Client: What is the target, and what does the starting design look like?

Consultant: The target is a bacterial toxin, possibly just one domain of it, and the binder is a nanobody. All structures and outcomes here are computed, not measured.

Client: These are the sequences.

Target: MPEILIRPRAREDLKAIWRYTLRQWGERQADLYLQQLDHGIRSLADFPELGVPCDQIRAGYRKLHVNRHLIFYRRDDSRVEIVRVLHQAMDIESHL

Starting nanobody: EVQLVESGGGLVQPGGSLRLSCAASGFTFSDYSMAWFRQAPGKEREFVAESDTNGNTAYGASVVGRFTMSRDDSKNTVYLQMNSLRAEDTAVYYCAALDIGPDLPITRYWGQGTLVTVSS

Modelled complex:
């Protein structure tokens, strides 16, 4: 089963999402939302092709849509590397 | 081991000011956001303020404009300046270090808390 690696920048993305949700909707909702994102990330260990290819943005990248965010990752036979977690409304190319 | 020690709580009259401190050890600020939370008896823990790893600050709606969070990186210490205090600010105030852990929820390291009482 591939190893999941979360890049430092993707880890900061997840923290920022949690903080934003905390400020807007409280601690309980922030925890639940981040749990949804974590579930999506962990599913890629079993189904690394679950996200769609987005080579037009970055060669070899795939994106998985979870709730209001896109999980950008790349993979090989041994690992799945989470590159960024960005809001679906963001200008993706300027943030990758 | 992460340690957070709050100080500066006490009794203060409405309209008064108080400054809380939180001395931190066992981690680097580059890895953690620092935050203040508070809990009044019978209520859920409430977000008060946060200073993230990029130096940005944010405040809960109930305290914005009255409280100011700051940090002194040379002392591994964060501060909460509380002005224009009201009775509803009475709570135990907690310092927290926030990081994403291997599992959910987000790993939060907590201090012991310091009591702030706003009363005539």
């Amino acid at each position: 089963m591939p190893e999941i690696l979360i890049r430092p920048r993707a880890r900061e993305d997840l923290k920022a999402i949690w903080r934003y949700t905390l400020r807007q909707w409280g601690e309980r909702q922030a925890d639940l939302y981040l749990q949804q994102l974590d579930h999506g990330i962990r599913s890629l260990a079993d189904f690394p092709e679950l996200g769609v290819p987005c080579d037009q943005i970055r060669a070899g990248y795939r994106k998985l849509h979870v709730n209001r965010h896109l999980i950008f990752y790349r993979r090989d036979d041994s690992r799945v590397e989470i590159v960024r977690v960005l809001h679906q409304a963001m200008d993706i190319e300027s943030h990758l | 081991e992460v340690q957070l020690v709050e100080s500066g709580g006490g009794l203060v009259q409405p309209g008064g000011s108080l400054r809380l401190s939180c001395a931190a050890s066992g981690f680097t600020f580059s890895d953690y956001s620092m935050a203040w939370f508070r809990q009044a008896p019978g209520k859920e823990r409430e977000f008060v303020a946060e200073s993230d790893t990029n130096g940005n600050t944010a405040y809960g709606a109930s305290v914005v404009g009255r409280f100011t969070m700051s940090r002194d990186d040379s002392k591994n210490t964060v501060y909460l300046q509380m002005n224009s205090l009201r009775a509803e600010d009475t709570a135990v105030y907690y310092c927290a270090a926030l990081d994403i852990g291997p599992d959910l929820p987000i790993t939060r390291y907590w201090g012991q808390g310091t009591l702030v009482t706003v009363s005539s």

How do they fit together?

Consultant: Numbering runs sequentially along each chain, not by an antibody scheme. The nanobody lies against the target's helices. Its CDR3 loop covers target Leu14, Trp18 and Leu34, with binder Arg108 forming salt bridges to target Glu27 and Asp31. In CDR2, binder Glu50 and Asp52 pair with target Arg19. From the framework, Phe37 and Phe47 rest against target Leu22, and Arg45 pairs with target Glu27.

Client: I need a binder at least as good as this one. Does the T53S mutant clear that bar?

Consultant: Yes, it is predicted to roughly match it. Neither threonine nor serine at this CDR2 position makes lasting contact with the target, so the lost methyl group probably matters little. The starting design remains the current lead.

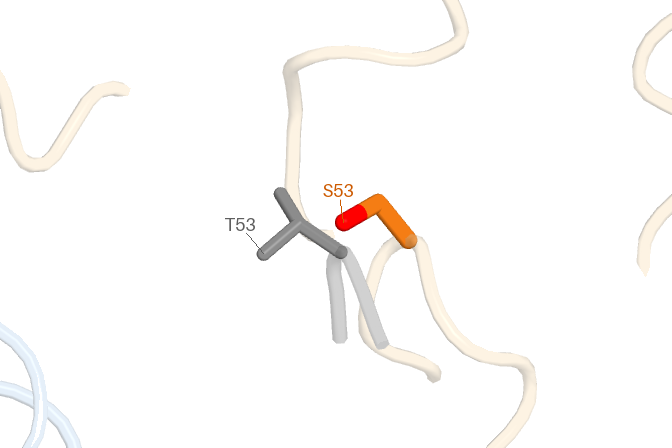
T53S is overlaid with no target residue near enough to draw; close-ups show old side chains in gray, new ones in orange and target residues in blue. These views use one predicted model apiece and draw its polar contacts as dashes; the text goes by what most predictions agree on, which may be fewer bonds.

Client: Are S33D and I100M together likely to make the binder stickier?

Consultant: Yes, likely stickier, and this mutant becomes the current lead. In CDR1, Ser33 only grazes target Arg19, whereas Asp33 forms a salt bridge with it, and binder Asp52 loses its own. In CDR3, Met100 keeps Ile100's contact with target Lys15 but leaves Leu14. Its backbone hydrogen bond moves from target Arg11 to Lys15, while binder Pro102 picks up Arg11. The new charge pair may help, but this comparison cannot divide the credit.

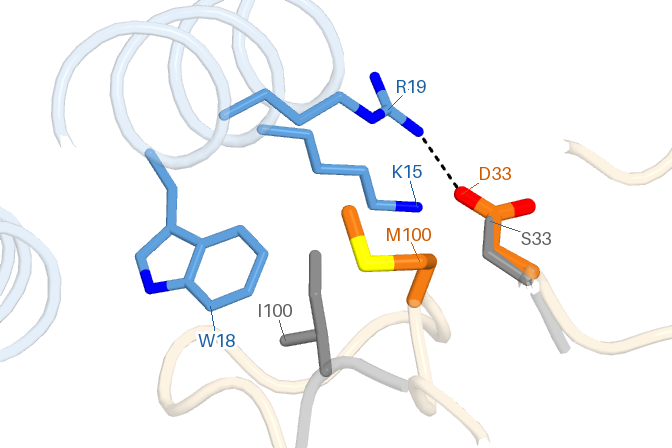
S33D and I100M are overlaid near target Lys15, Trp18 and Arg19.

Client: What verdict would you give L104I with R108L?

Consultant: Strongly unfavourable; predicted binding falls sharply. In the current lead, Leu104 lies against target Leu14 and Asp38, and Arg108 touches Trp18 while pairing with Glu27 and Asp31. The mutant cannot be placed reliably, so its contacts are unknown. Leucine cannot form those salt bridges, which is one possible cause.

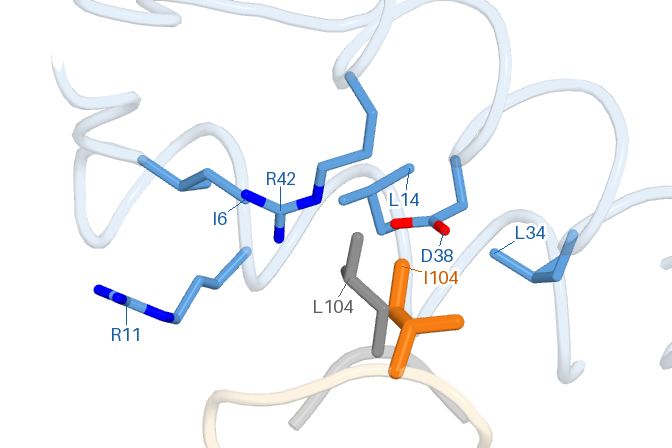
L104I is shown with target Arg11, Leu14, Leu34, Asp38 and Arg42.

Client: Does I106W cost us anything in binding?

Consultant: No, predicted binding holds about level. Ile106 in CDR3 touches target Trp18, and the larger tryptophan also reaches Leu14 and Lys15. However, the backbone hydrogen bonds from binder Met100 and Pro102 disappear, perhaps offsetting the added packing. The edit is not adopted here.

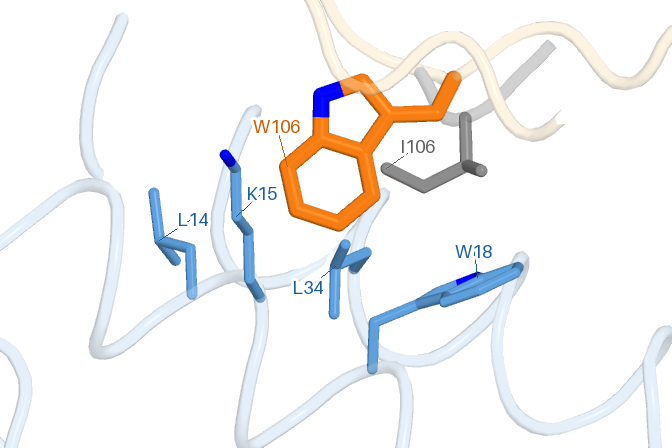
I106W is shown with target Leu14, Lys15, Trp18 and Leu34.

Client: Does combining E50F, D52E and I106W at least equal the current lead?

Consultant: Yes, it is predicted to surpass it, and all three edits carry forward. Phe50 trades Glu50's salt bridges with target Arg19 and Arg23 for packing against both; aromatic rings suit arginine's flat, charged end. Glu52, longer than the disengaged Asp52, reaches Arg19 and forms a salt bridge. Trp106 spans target Leu14, Lys15, Trp18 and Leu34, with the same backbone bonds lost as before. Since I106W alone is neutral, the CDR2 pair probably contributes, perhaps in concert with it.

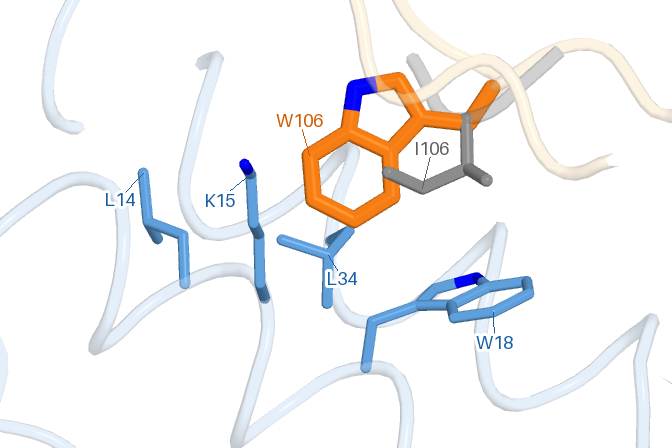
I106W in the triple mutant is shown with target Leu14, Lys15, Trp18 and Leu34.

Client: Would A58S, L104F and R108Y make it stickier?

Consultant: No, likely far less sticky. Position 58 only brushes target Arg23 either way. Phe104 keeps leucine's contacts with target Leu34 and Asp38 and adds Gln35. Tyr108 hydrogen bonds to target Trp18 and Asp31 but gives up the salt bridges with Glu27 and Asp31. A neutral side chain may serve that acidic patch poorly, though the other edits could share the blame.

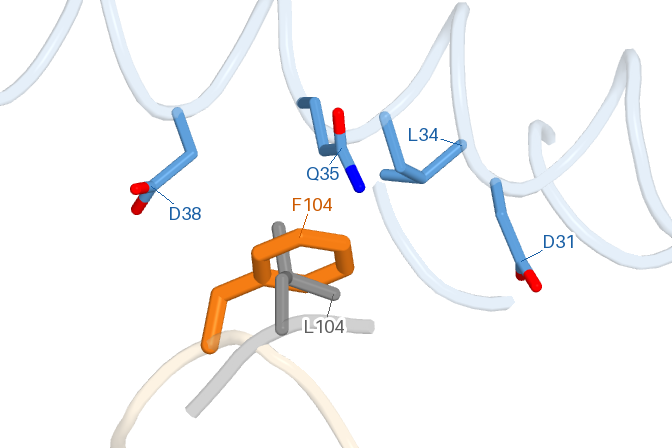
L104F is shown with target Asp31, Leu34, Gln35 and Asp38.

Client: How would you judge F50L with G101K?

Consultant: Unfavourable; modelled binding goes down. Leu50 still meets target Arg19 but loses Arg23. In CDR3, Gly101's backbone hydrogen bond to target Arg11 goes, and Lys101 finds no stable partner. An added positive charge may be unwelcome on this basic stretch of the target, but either edit could be responsible.

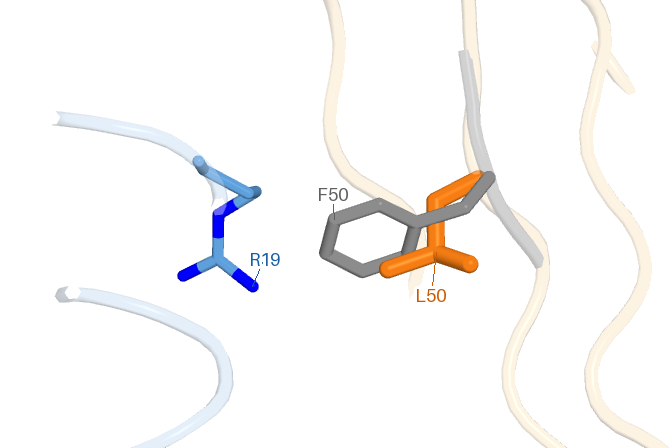
F50L is overlaid beside target Arg19.

Client: Is there a price for L98I, G101S and R108Q?

Consultant: Yes, a large predicted loss of binding. Ile98 in CDR3 touches target Trp18 as leucine does, but Ser101 only skims Arg11, without glycine's hydrogen bond. Uncharged Gln108 has just faint contact with target Trp18, Glu27 and Asp31. The missing salt bridges are again a plausible cause, though not an isolated one.

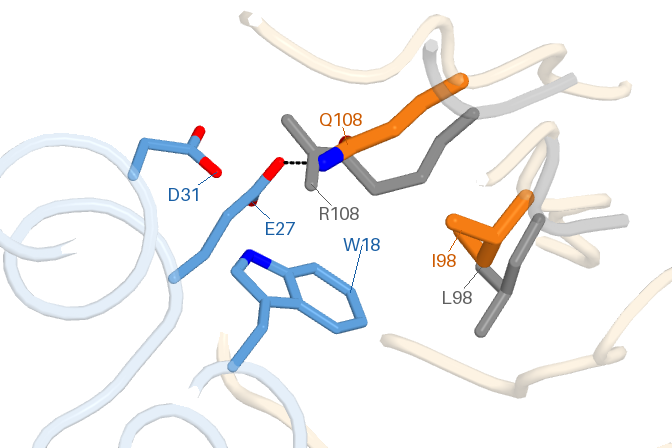
R108Q and L98I are shown with target Trp18, Glu27 and Asp31.

Client: Does F50Y measure up to the current lead?

Consultant: Yes, it is expected to match it, without replacing it. Tyr50 keeps its ring against target Arg19, while the Arg23 contact and binder Gly101's bond to Arg11 drop away. Neither of those seems essential, then.

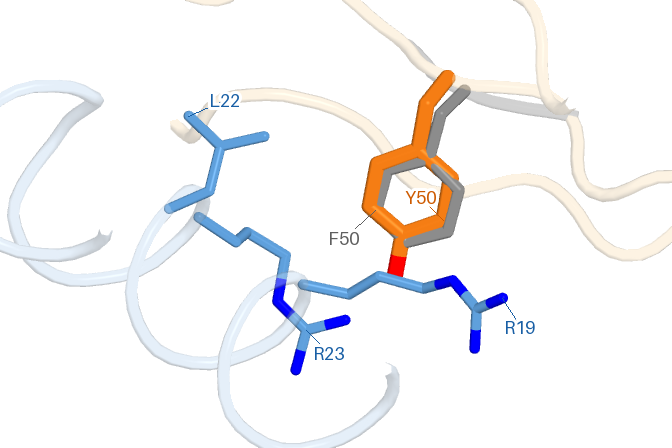
F50Y is shown with target Arg19, Leu22 and Arg23.

Client: Is the reversal D33S likely to tighten binding?

Consultant: No, binding is likely far weaker. Ser33 loses the salt bridge to target Arg19 and makes no lasting contact in its place. Binder Glu52 also ends up near target Glu12, a like charge. As a lone edit, this is direct evidence that the current lead depends on Asp33.

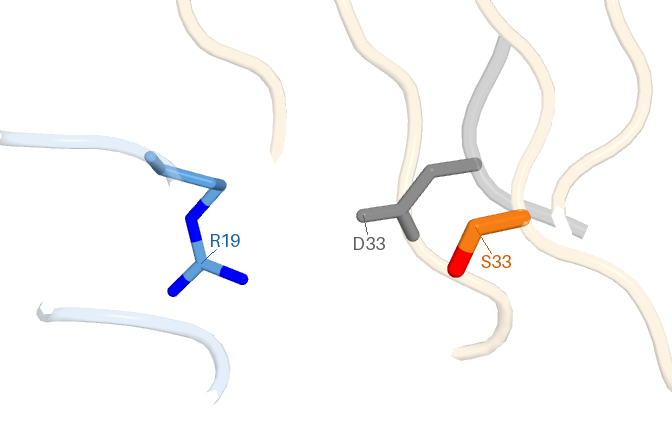
D33S is shown beside target Arg19.

Client: What is your verdict on F50W with R108W?

Consultant: Very unfavourable; computed binding drops steeply. No dependable pose emerges, so I cannot describe new contacts. Tryptophan may be too bulky where Phe50 meets target Arg19 and Arg23, and it cannot replace Arg108's charge beside Glu27 and Asp31. Both explanations are conjecture.

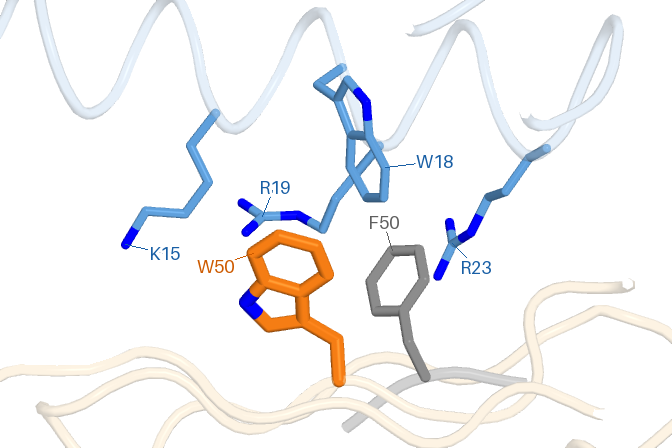
F50W is shown with target Lys15, Trp18, Arg19 and Arg23.

Client: Do A58V, G101P and P102V cost us anything?

Consultant: Yes, much of the predicted binding is lost. Pro101 drops the hydrogen bond to target Arg11, Val102 keeps only proline's faint contact with Arg42, and binder Met100 leaves Trp18. There are gains too: Val58 settles against target Arg23, Asp33 pairs with Lys15, and Phe50 reaches Trp18. The contacts do not explain so large a fall; moving a rigid proline onto a flexible glycine's position may strain the loop.

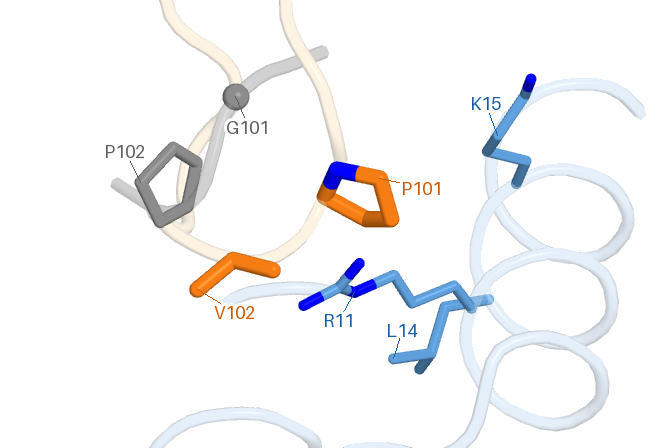
G101P and P102V are shown with target Arg11, Leu14 and Lys15.

Client: Does the mutant with F50E, G101R and W106I clear the current lead's bar?

Consultant: No, it is predicted to fall short. Glu50 regains a salt bridge with target Arg19 but lacks Phe50's Arg23 contact. Ile106 holds Trp18 and Leu34 but releases Leu14 and Lys15. Arg101 merely grazes target Arg11, a like charge, without the backbone bond. Reduced packing and repulsion could both contribute.

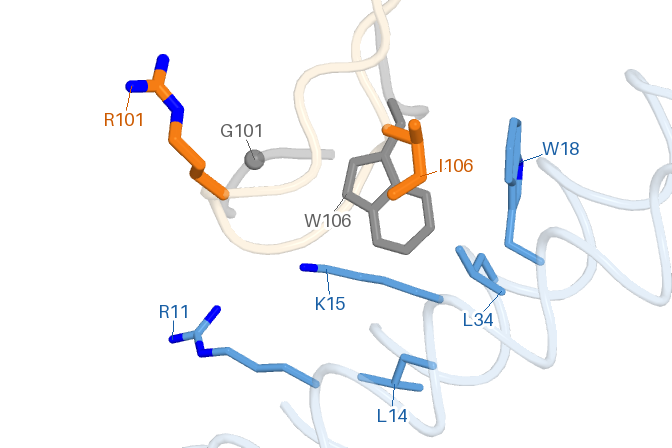
W106I and G101R are shown with target Arg11, Leu14, Lys15, Trp18 and Leu34.

Client: Should L98F make the binder stickier?

Consultant: No, likely less sticky. Both side chains lie against target Trp18. With the ring present, binder Phe50 also reaches Trp18, while Trp106 loses target Leu34. The extra bulk may disturb how its neighbours fit.

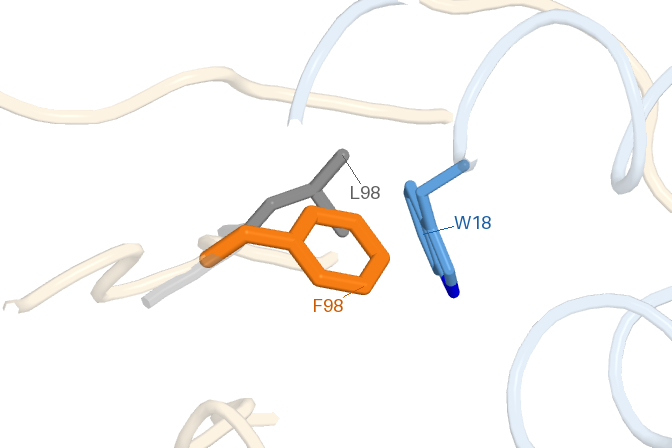
L98F is shown beside target Trp18.

Client: How do you rate L98K with G101F?

Consultant: Strongly unfavourable; expected binding goes far down, and the mutant has no trustworthy placement. Lysine puts a charge where Leu98 offers a nonpolar surface to target Trp18, and phenylalanine adds bulk where Gly101 approaches Arg11. Either might disrupt the fit.

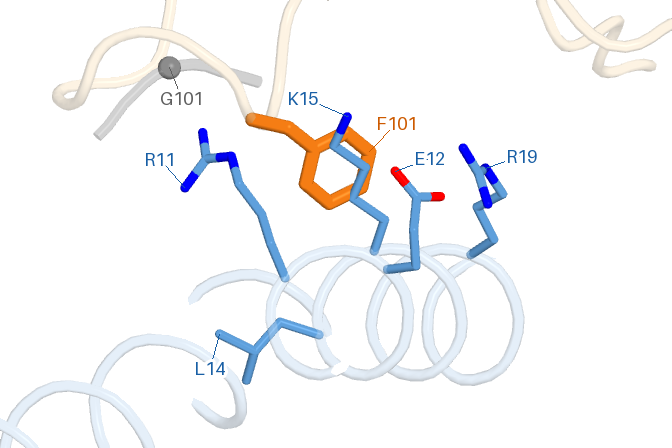
G101F is laid onto the earlier design's pose, with target Arg11, Glu12, Leu14, Lys15 and Arg19.

Client: Do we sacrifice any binding with P105I?

Consultant: No, it gains predicted binding and becomes the current lead. Pro105 in CDR3 lightly touches target Asp31 and Gln35, while Ile105 has no persistent contact, so the effect looks indirect. Binder Met100 gains target Arg11 and Leu14 but leaves Trp18, and Leu104 gains Leu14 as Trp106 releases it. Gly101's bond to Arg11 also goes. Removing proline's constraint may let the loop settle more favourably.

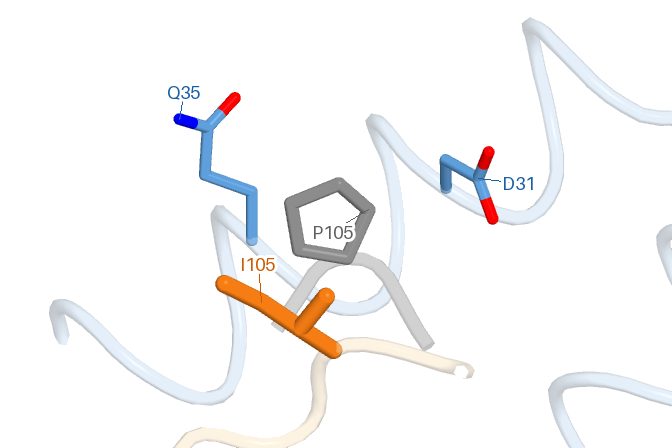
P105I is shown with target Asp31 and Gln35.

Client: Is Y59F at least as good as the current lead?

Consultant: Yes, the prediction puts them about level. Either ring at this CDR2 position only brushes target Arg23, so the hydroxyl seems to add little. The edit is not carried forward.

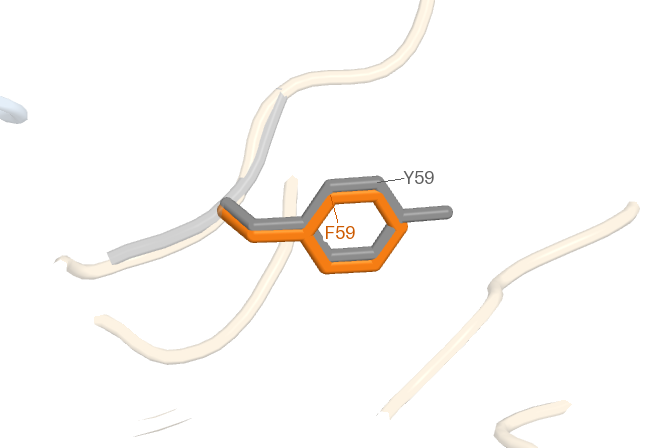
Y59F is shown with no target residue near enough to draw.

Client: Which design is best overall?

Consultant: The one carrying S33D, E50F, D52E, I100M, P105I and I106W. It is predicted to bind far better than the start, with a confidently modelled interface.

Final nanobody: EVQLVESGGGLVQPGGSLRLSCAASGFTFSDYDMAWFRQAPGKEREFVAFSETNGNTAYGASVVGRFTMSRDDSKNTVYLQMNSLRAEDTAVYYCAALDMGPDLIWTRYWGQGTLVTVSS

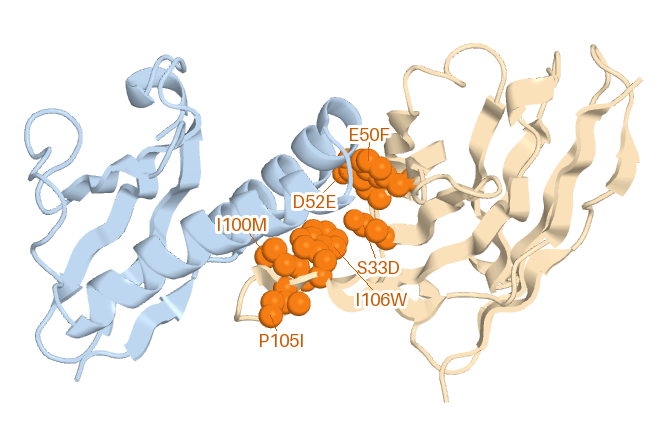
The final complex shows the target in pale blue, the binder in pale orange and the changed side chains as orange spheres.

Client: So what does this target want from a binder?

Consultant: The predictions favor complementary charges around a nonpolar centre. Target Arg19 suits acids at binder positions 33 and 52, with the firmest evidence for Asp33, plus phenylalanine or tyrosine at 50. Target Glu27 and Asp31 appear to want Arg108: every mutant replacing it fares far worse, though each carries other edits. In the final model, binder Glu44, Arg45 and Asp99 also pair with target Arg28, Glu27 and Arg11, respectively.

For packing, the predictions favor Leu98 and Trp106 against target Trp18, Met100 along Arg11, Leu14 and Lys15, and Leu104 against Leu14, Leu34 and Leu37. Binder Phe37 and Phe47 cover target Leu22. Isoleucine is preferred to proline at 105, apparently for loop shape, while the conservative edits at 53 and 59 change little.

Avoid removing the charge at 33 or 108, or putting phenylalanine at 98. Be wary of replacing Gly101 too, since every mutant doing so is predicted to bind less well, although none changes it alone.